# Shaping a minibinder against a GrpB family protein

The target was a GrpB family protein from Actinomycetes, with this sequence: MPFPDEVAPVRVVPARAGWAAEGSELVASLDRALGPLAVAVDHIGSTSVPGLPAKDCLDAMVRASDLDGVADRLVALGYRLRPEPWNAEDVTWGEAWPKRVLAPAVGARRCNVHVRLPGSGSARYALLFRDYLRADAEARDAWGRFKLRLAASVPDIAGYGQIKQPATEVLMRGAEGWATRVGWTENRSEG

The starting design was an 89-residue minibinder: MKKEEILDFFINKLVNALDIDNLSIDADLLIALAKAMQEVKKNPKIKKPEDIAKIIVKFVKEFLPEKRYKKYKKKILDVLEEVIKELSQ

Here is the predicted structure of the unmutated complex.
């Protein structure tokens, strides 16, 4: 559930050129704040894909072996740990992986910071989503059209998320096929 | 089998049969499947695979452009029949 200051209608907007720079700035800030606690910090999600319509909300991922240590450090810096049980676990291709999700301080740039284990299925899935859509303009544009139409077609905000989740799995079957064809691995992803 | 698992089974079979997981995504078909899933989930009376398949056909017909529906119709119906047979004992 969003914090009170984050409550807003779902709005998918055309891709903004500034998202790449904002994502890089967020990643650099997290990397500086976490130092050796982080194995890697990546700009992920729709705003990390040039040309993809998205909600104006950045996503960053921290890969780290100490999920709670990272979360505690970020809380000390003003981030807010999302408290719901579903924010402590990803289910990816039927397998559960621990995670932590942090919201920005009130008034800061809208974002989600995802803390995941290196080599986990959920970390891999996030990087694959980004790299697939960066590499395949046709898939990217189809996904963007889908999100825009979904936001316009579904009468309520909760329904948007319920429909987008299974649709993401359909997209990611294509991404897994691509990964096999080009020999993509998590270690070859672009940071 | 839970309703959500039946839905996922239909989606997987359709995606594989219609080549949705290739380099290009058909947004109309994805919207149709997504809306069908929403309708099935909100209506507790829809439980049987046959009833779920009817809802899928309804939304696919409504949201796919007519030319595309005609192109896919036979394959969609064949997949749905196959799933119904597989899930029925």
């Amino acid at each position: 559930m969003p914090f009170p200051d984050e409550v807003a209608p779902v709005r998918v907007v055309p891709a903004r050129a500034g998202w790449a720079a904002e994502g890089s700035e967020l990643v650099a800030s997290l990397d500086r704040a976490l130092g050796p606690l982080a194995v890697a910090v990546d700009h992920i999600g729709s705003t990390s894909v040039p040309g993809l319509p998205a909600k104006d909300c950045l996503d960053a991922m921290v890969r780290a072996s100490d999920l709670d240590g990272v979360a505690d450090r970020l809380v000390a810096l003003g981030y807010r740990l999302r408290p719901e049980p579903w924010n402590a676990e990803d289910v990816t291709w039927g397998e559960a992986w621990p995670k932590r999700v942090l919201a920005p301080a009130v008034g800061a740039r809208r974002c989600n910071v995802h803390v995941r284990l290196p080599g986990s299925g959920s970390a891999r899935y996030a990087l694959l989503f980004r790299d697939y859509l960066r590499a395949d303009a046709e898939a990217r544009d189809a996904w963007g059209r889908f999100k825009l139409r979904l936001a316009a077609s579904v009468p309520d905000i909760a329904g948007y998320g319920q429909i987008k989740q299974p649709a993401t799995e359909v997209l990611m079957r294509g991404a897994e096929g691509w990964a096999t064809r080009v020999g993509w691995t998590e270690n070859r992803s672009e940071g | 089998m839970k309703k959500e698992e039946i839905l996922d089974f239909f989606i997987n079979k359709l995606v594989n049969a219609l080549d949705i997981d290739n380099l290009s995504i058909d947004a109309d078909l994805l919207i149709a499947l997504a809306k069908a899933m929403q309708e099935v989930k909100k209506n507790p009376k829809i439980k049987k695979p046959e009833d779920i398949a009817k809802i899928i056909v309804k939304f696919v017909k409504e949201f796919l452009p007519e030319k595309r529906y005609k192109k896919y119709k036979k394959k969609i119906l064949d997949v749905l029949e196959e799933v119904i047979k597989e899930l029925s004992q």

The site was mostly helical. Target residues F146, L150, I163, P166 and V170 offered nonpolar surface, while R149, E169 and R173 supplied charges. The binder met them with its first two helices.

All structures and binding effects described here came from computation, not from measurement. Each variant was made by mutating the current lead, meaning the best binder so far, and was judged against it.

## The face of helix 2

In terms of predicted binding, L30→A was a step backward from the starting design. Binder L30 had rested against target F146 and V170, and with alanine there the binder could not be placed reliably. Alanine keeps only a methyl group of leucine's branched side chain, so it probably fell short of those nonpolar partners.

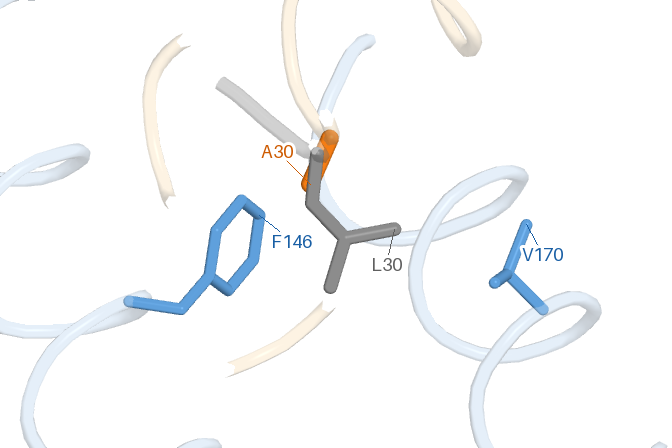
L30→A beside target F146 and V170, with the old side chain in gray, the new one in orange and target residues in blue. These views use one predicted model apiece and draw its polar contacts as dashes; some don't hold up in repeat predictions, and the text doesn't count them.

The effect of A34→K on modelled binding, judged against the starting design, was a reduction. Binder A34 had sat against target I163, and the lysine variant yielded no trustworthy arrangement of the complex. A long, charged side chain plausibly fitted poorly where a methyl group had met a nonpolar surface.

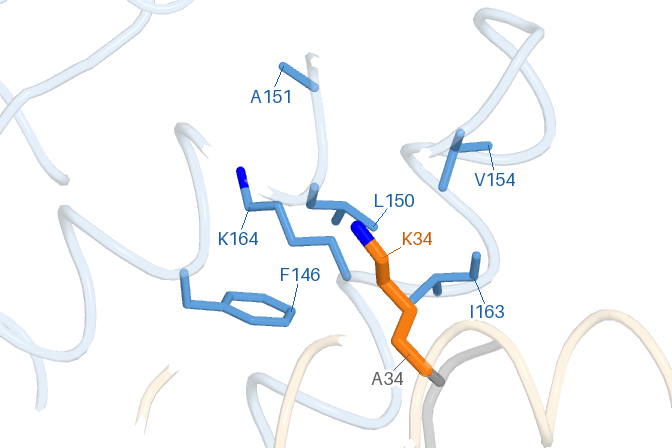
A34→K, overlaid on the earlier design's pose, near target F146, L150, I163 and K164.

The bottom line on Q38→H was greatly improved predicted binding. Binder Q38 had touched target I163, whereas histidine lay against both Q162 and I163. The binder also shifted: its D8 gained a salt bridge to target R173, its L30 reached target W143, and its A34 met target P166. The flat ring may have encouraged a better seating of the whole interface, spreading the benefit beyond one position. This variant became the current lead.

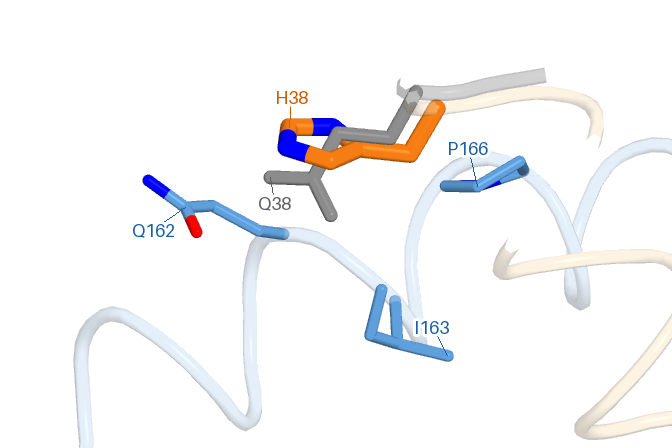
Q38→H with target Q162, I163 and P166, the old binder superimposed on the new pose.

## Charged contacts and nonpolar packing across both helices

D8→T/L30→F seemed to diminish predicted affinity sharply. In helix 1, binder D8 had paired with target R173, though it also lay near the like-charged E169. Binder L30 had nestled among target W143, F146, A167 and V170. No dependable pose emerged for the variant. Threonine gave up the charge and phenylalanine may have been too bulky, but their effects could not be separated.

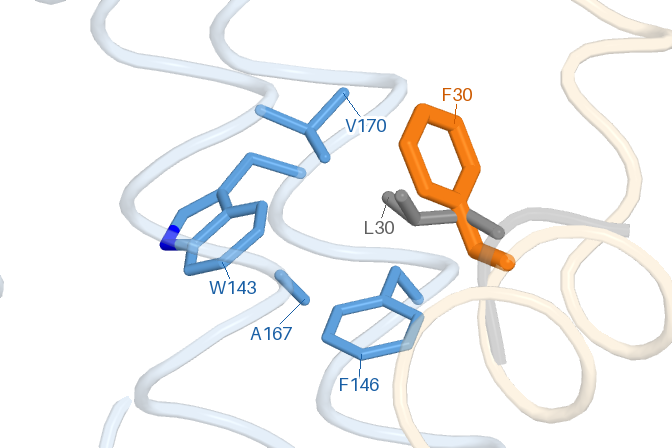
L30→F among target W143, F146, A167 and V170.

In terms of computed binding, K41→R was an improvement over the current lead. At this helix 2 position, both lysine and arginine formed a salt bridge with target E169, so the contacts alone did not explain the gain. Arginine's broad guanidinium group can offer a carboxylate more hydrogen-bonding arrangements, which may have helped. R41 was carried forward alongside H38.

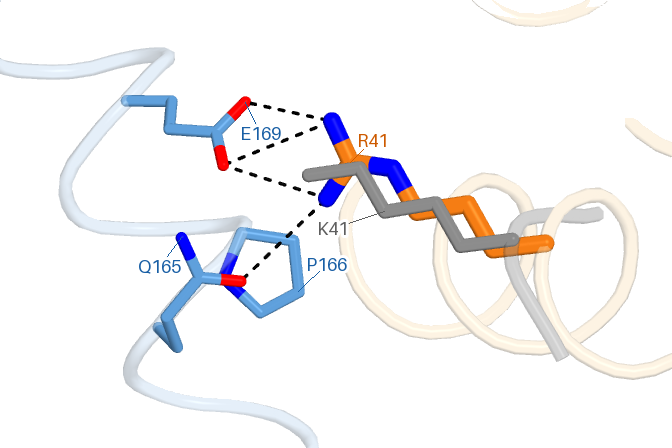
K41→R beside target Q165, P166 and E169.

The effect of V15→Q/I31→N on predicted binding was a large reduction. Binder V15, in helix 1, had only grazed target V170, R173 and G174, while binder I31, in helix 2, had pressed against target F146, R149 and L150. The variant's placement was uncertain. Both mutations replaced hydrocarbon with an amide, which is costly to bury without hydrogen-bond partners. Position 31 was the likelier culprit given its closer packing, although neither mutation was tested alone.

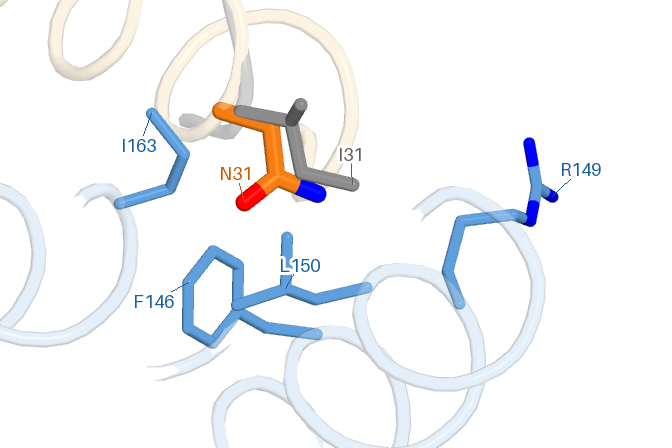
I31→N, overlaid on the earlier design's pose, with target F146, R149, L150 and I163.

## Helix 1 and the loop into helix 2

For I11→S, the bottom line was much poorer modelled binding. Binder I11 had made only glancing contact with target V170, and serine merely brushed target R173. The pose moved, however, and binder M37 lost its contact with target V170. The isoleucine may have helped hold the binder's helices in position, a role that a small polar residue would fill badly. A residue can matter even when it hardly reaches the target.

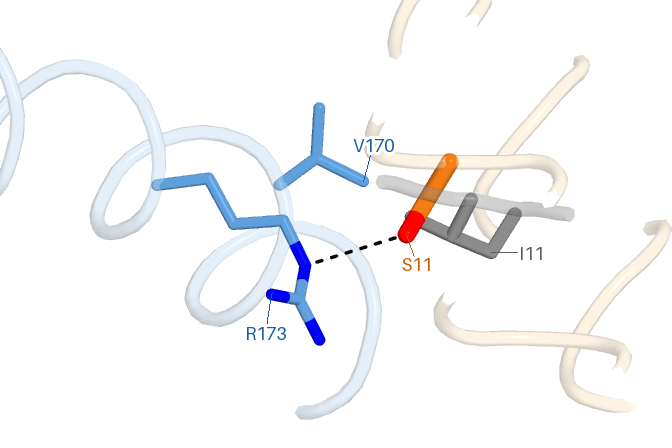
I11→S near target V170 and R173.

I25→W/D28→Q appeared to weaken computed affinity greatly. In the binder's loop, I25 had skimmed target E138, A142 and R145, and tryptophan settled against A142. In helix 2, binder D28 had formed a salt bridge with target R149, whereas neutral glutamine only leaned on that arginine. The new packing may have failed to repay the lost charge pair, or the large indole may have carried a cost of its own.

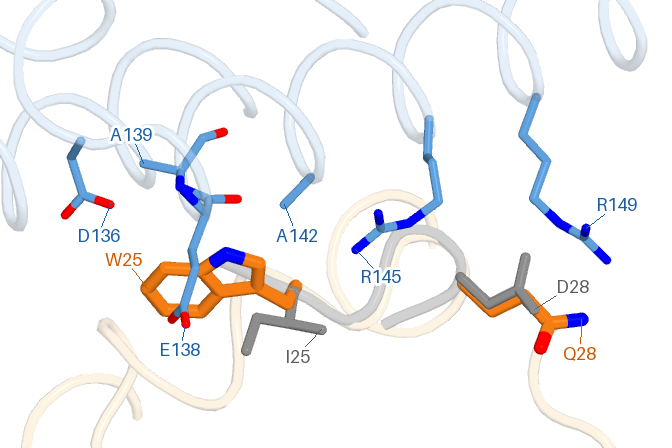
I25→W/D28→Q with target E138, A142, R145 and R149.

## Along helix 2

In terms of predicted binding, A34→W was a long step backward from the current lead. The methyl group of binder A34 had been tucked against target I163, P166 and A167, and with tryptophan no credible complex was found. As with lysine earlier, the simplest inference was that the helix approached the target too closely here to admit a large side chain.

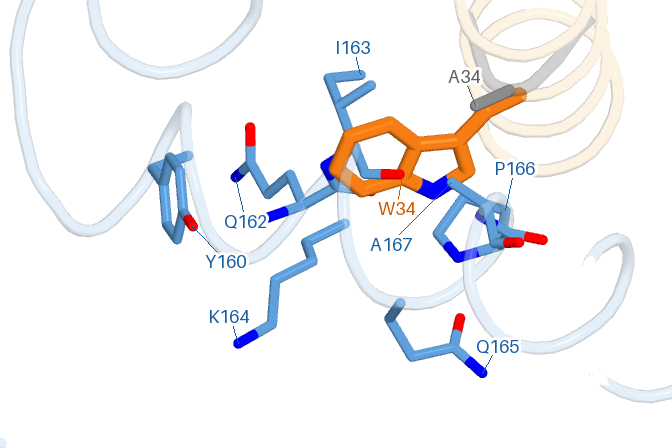
A34→W, overlaid on the earlier design's pose, near target I163, P166 and A167.

The effect of L30→Q on computed binding, judged against the current lead, was a steep reduction. Binder L30 had contacted target W143, F146, A167 and V170, but glutamine kept only F146. Glutamine has ample reach, so the result suggested that this pocket needed leucine's nonpolar character and branched shape as well as its length.

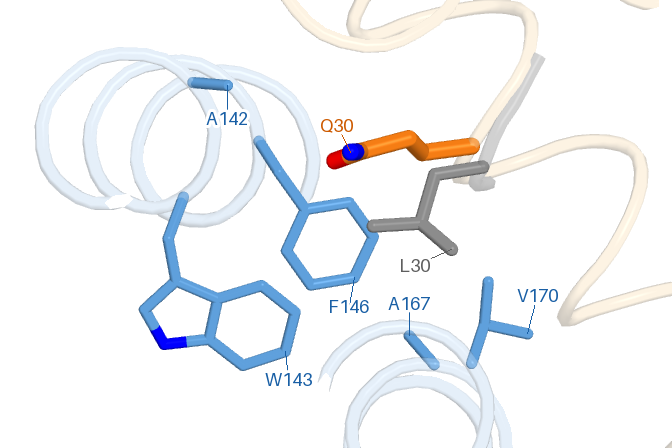
L30→Q among target A142, W143, F146, A167 and V170.

The bottom line on H38→N was that predicted binding was essentially unaffected. Asparagine kept the contact with target I163 and gave up the one with Q162. Neither the ring nor that Q162 contact therefore appeared essential. Histidine and asparagine both branch closer to the backbone than glutamine does, so compactness may have been the better explanation for the earlier gain. The current lead kept H38.

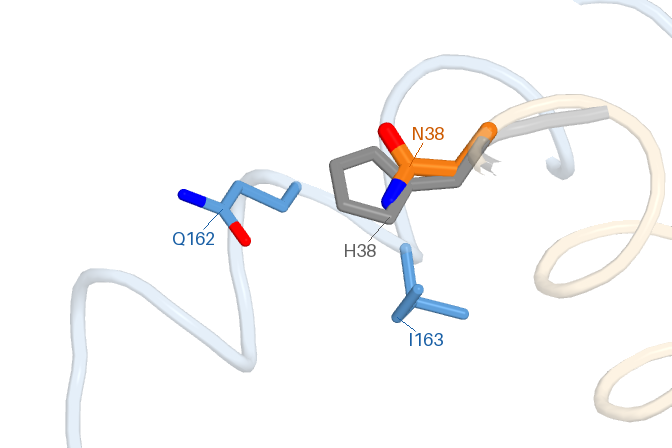
H38→N beside target Q162 and I163.

K35→M seemed to leave modelled affinity intact. Binder K35 had lain against target I163, and methionine did the same. The contact probably relied on the hydrocarbon stretch of lysine, which methionine can mimic, with the charge contributing little. As there was no clear gain, K35 stayed.

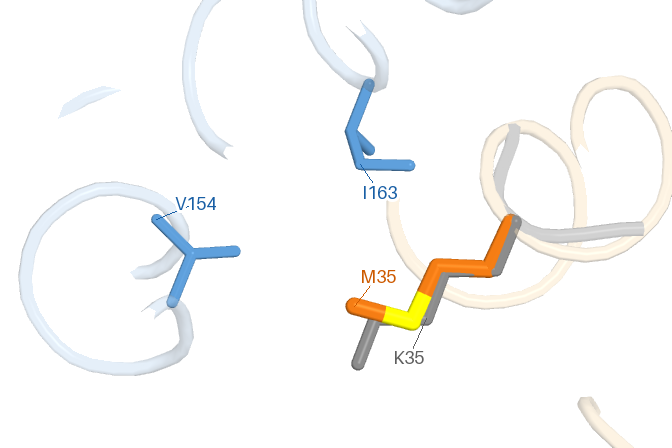
K35→M near target V154 and I163.

In terms of expected binding, A34→T was a major setback. Where binder A34 had fitted against target I163, P166 and A167, threonine left the binder without a well-defined position. Even this modest enlargement may have crowded the contact, and threonine's polar, beta-branched side chain also suits a helix less well. Lysine, tryptophan and threonine differ widely in chemistry, but all are larger than alanine, which pointed to space as the shared problem.

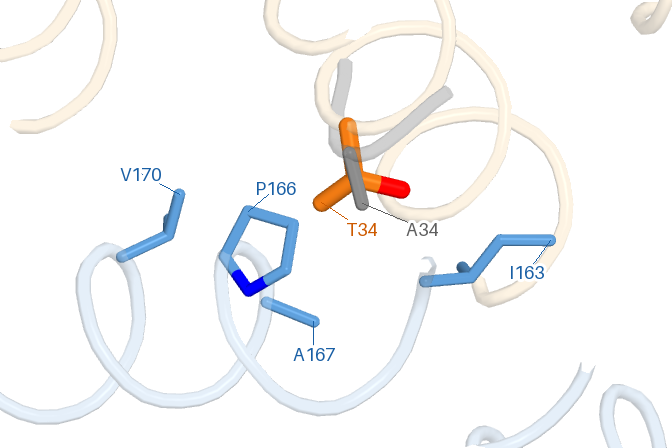
A34→T with target I163, P166, A167 and V170.

The effect of D28→N on predicted binding was a reduction. The salt bridge from binder D28 to target R149 gave way to a hydrogen bond and packing with the same arginine, and binder I31 lost touch with target L150. Because asparagine nearly matches aspartate in shape, this was a fairly clean test of charge. It suggested that the negative charge mattered, consistent with the earlier variant that carried glutamine here.

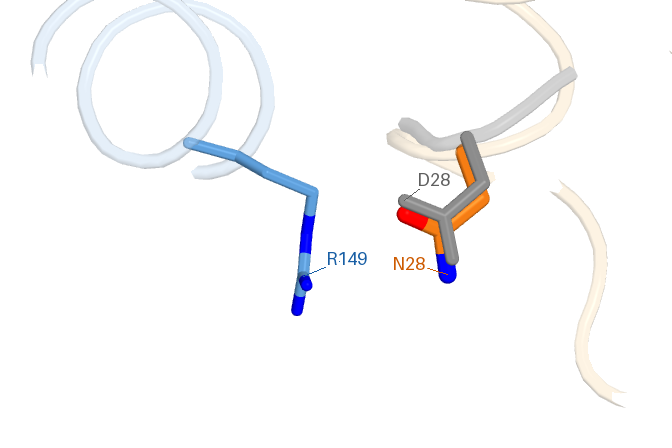
D28→N beside target R149.

## Positions facing target F146, V170 and R173

For L23→V/L30→G, the bottom line was far poorer computed binding. At loop position 23, valine preserved leucine's contact with target V170. Glycine at position 30 kept just a faint touch on target F146, giving up W143, A167 and V170, and binder M37 also came away from target V170. Glycine probably emptied the pocket and loosened the helix, in keeping with the alanine result, although a cost from valine could not be excluded.

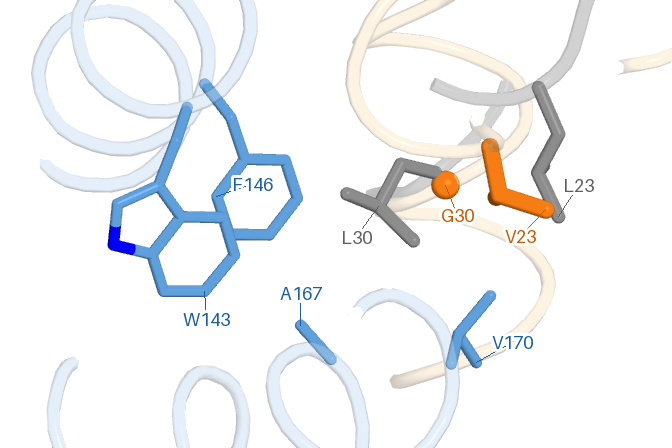
L23→V/L30→G with target W143, F146, A167 and V170.

L30→P/I31→V seemed to diminish predicted affinity severely. Binder L30 and I31 had together covered target F146 and its neighbours, including W143, L150 and V170, and the variant gave no convincing bound structure. Proline lacks the backbone amide hydrogen used in helical hydrogen bonds, and valine is a carbon shorter than isoleucine. Helix distortion and lost packing were both plausible, and the blame could not be assigned to one mutation.

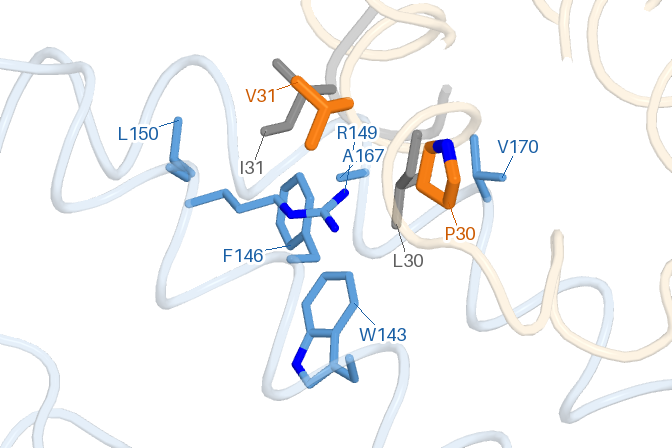
L30→P/I31→V among target W143, F146, R149, L150, A167 and V170.

In terms of modelled binding, N12→H/I31→M was an improvement over the current lead. Binder N12 had scarcely reached target R173, whereas histidine rested against it. Methionine retained isoleucine's contacts with target F146, R149 and L150. Elsewhere, binder L33 gained contact with target V170 as binder M37 lost it, and binder L30 left target A167. The ring may have given the arginine a broader surface, and flexible methionine may have fitted more comfortably, but neither could be credited alone. Both mutations were kept.

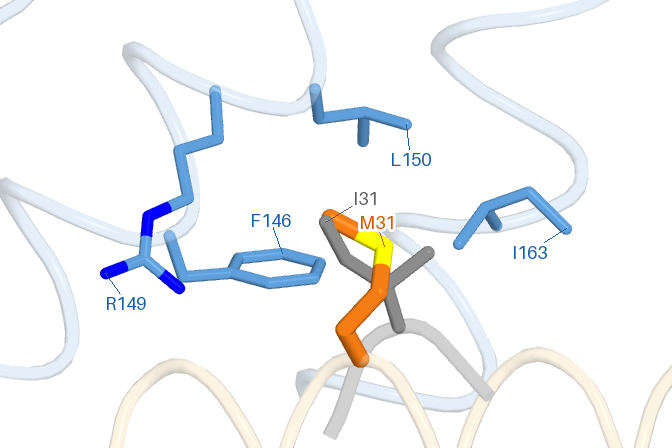
I31→M beside target F146, R149, L150 and I163.

## The interface as a whole

The best design carried N12→H/I31→M/Q38→H/K41→R and was predicted to bind far better than the starting design, with a confidently modelled interface.

Its sequence was: MKKEEILDFFIHKLVNALDIDNLSIDADLLMALAKAMHEVRKNPKIKKPEDIAKIIVKFVKEFLPEKRYKKYKKKILDVLEEVIKELSQ

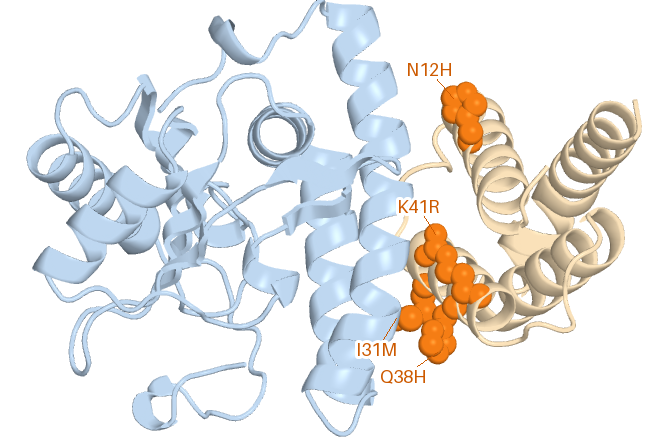
The whole final complex, with the target in pale blue, the binder in pale orange and side chains that differ from the start as orange spheres.

## What this target wants from a binder

The predictions favored a nonpolar face on binder helix 2, with each side chain sized to its place. Leucine suited position 30, against target A142, W143, F146 and V170. Methionine or isoleucine served at position 31, against target F146, R149 and L150. Position 34 did best as alanine, close to target I163, P166 and A167.

Around that core, the predictions favored complementary charges, with binder D28 facing target R149 and binder R41 facing target E169. Position 38 preferred histidine or asparagine to glutamine, while position 35 accepted lysine or methionine. In helix 1, I11 was worth keeping, and H12 was supported only in combination with M31. Binder D8 and D19 paired with target R173 and R181, respectively, in the final model, though neither was tested alone.

The changes to avoid, by these predictions, were enlarging binder position 34, shrinking position 30 or making it polar, neutralizing position 28, and placing a small polar residue at position 11. Variants that put glycine, proline or phenylalanine at position 30 also fared badly, each alongside a second mutation.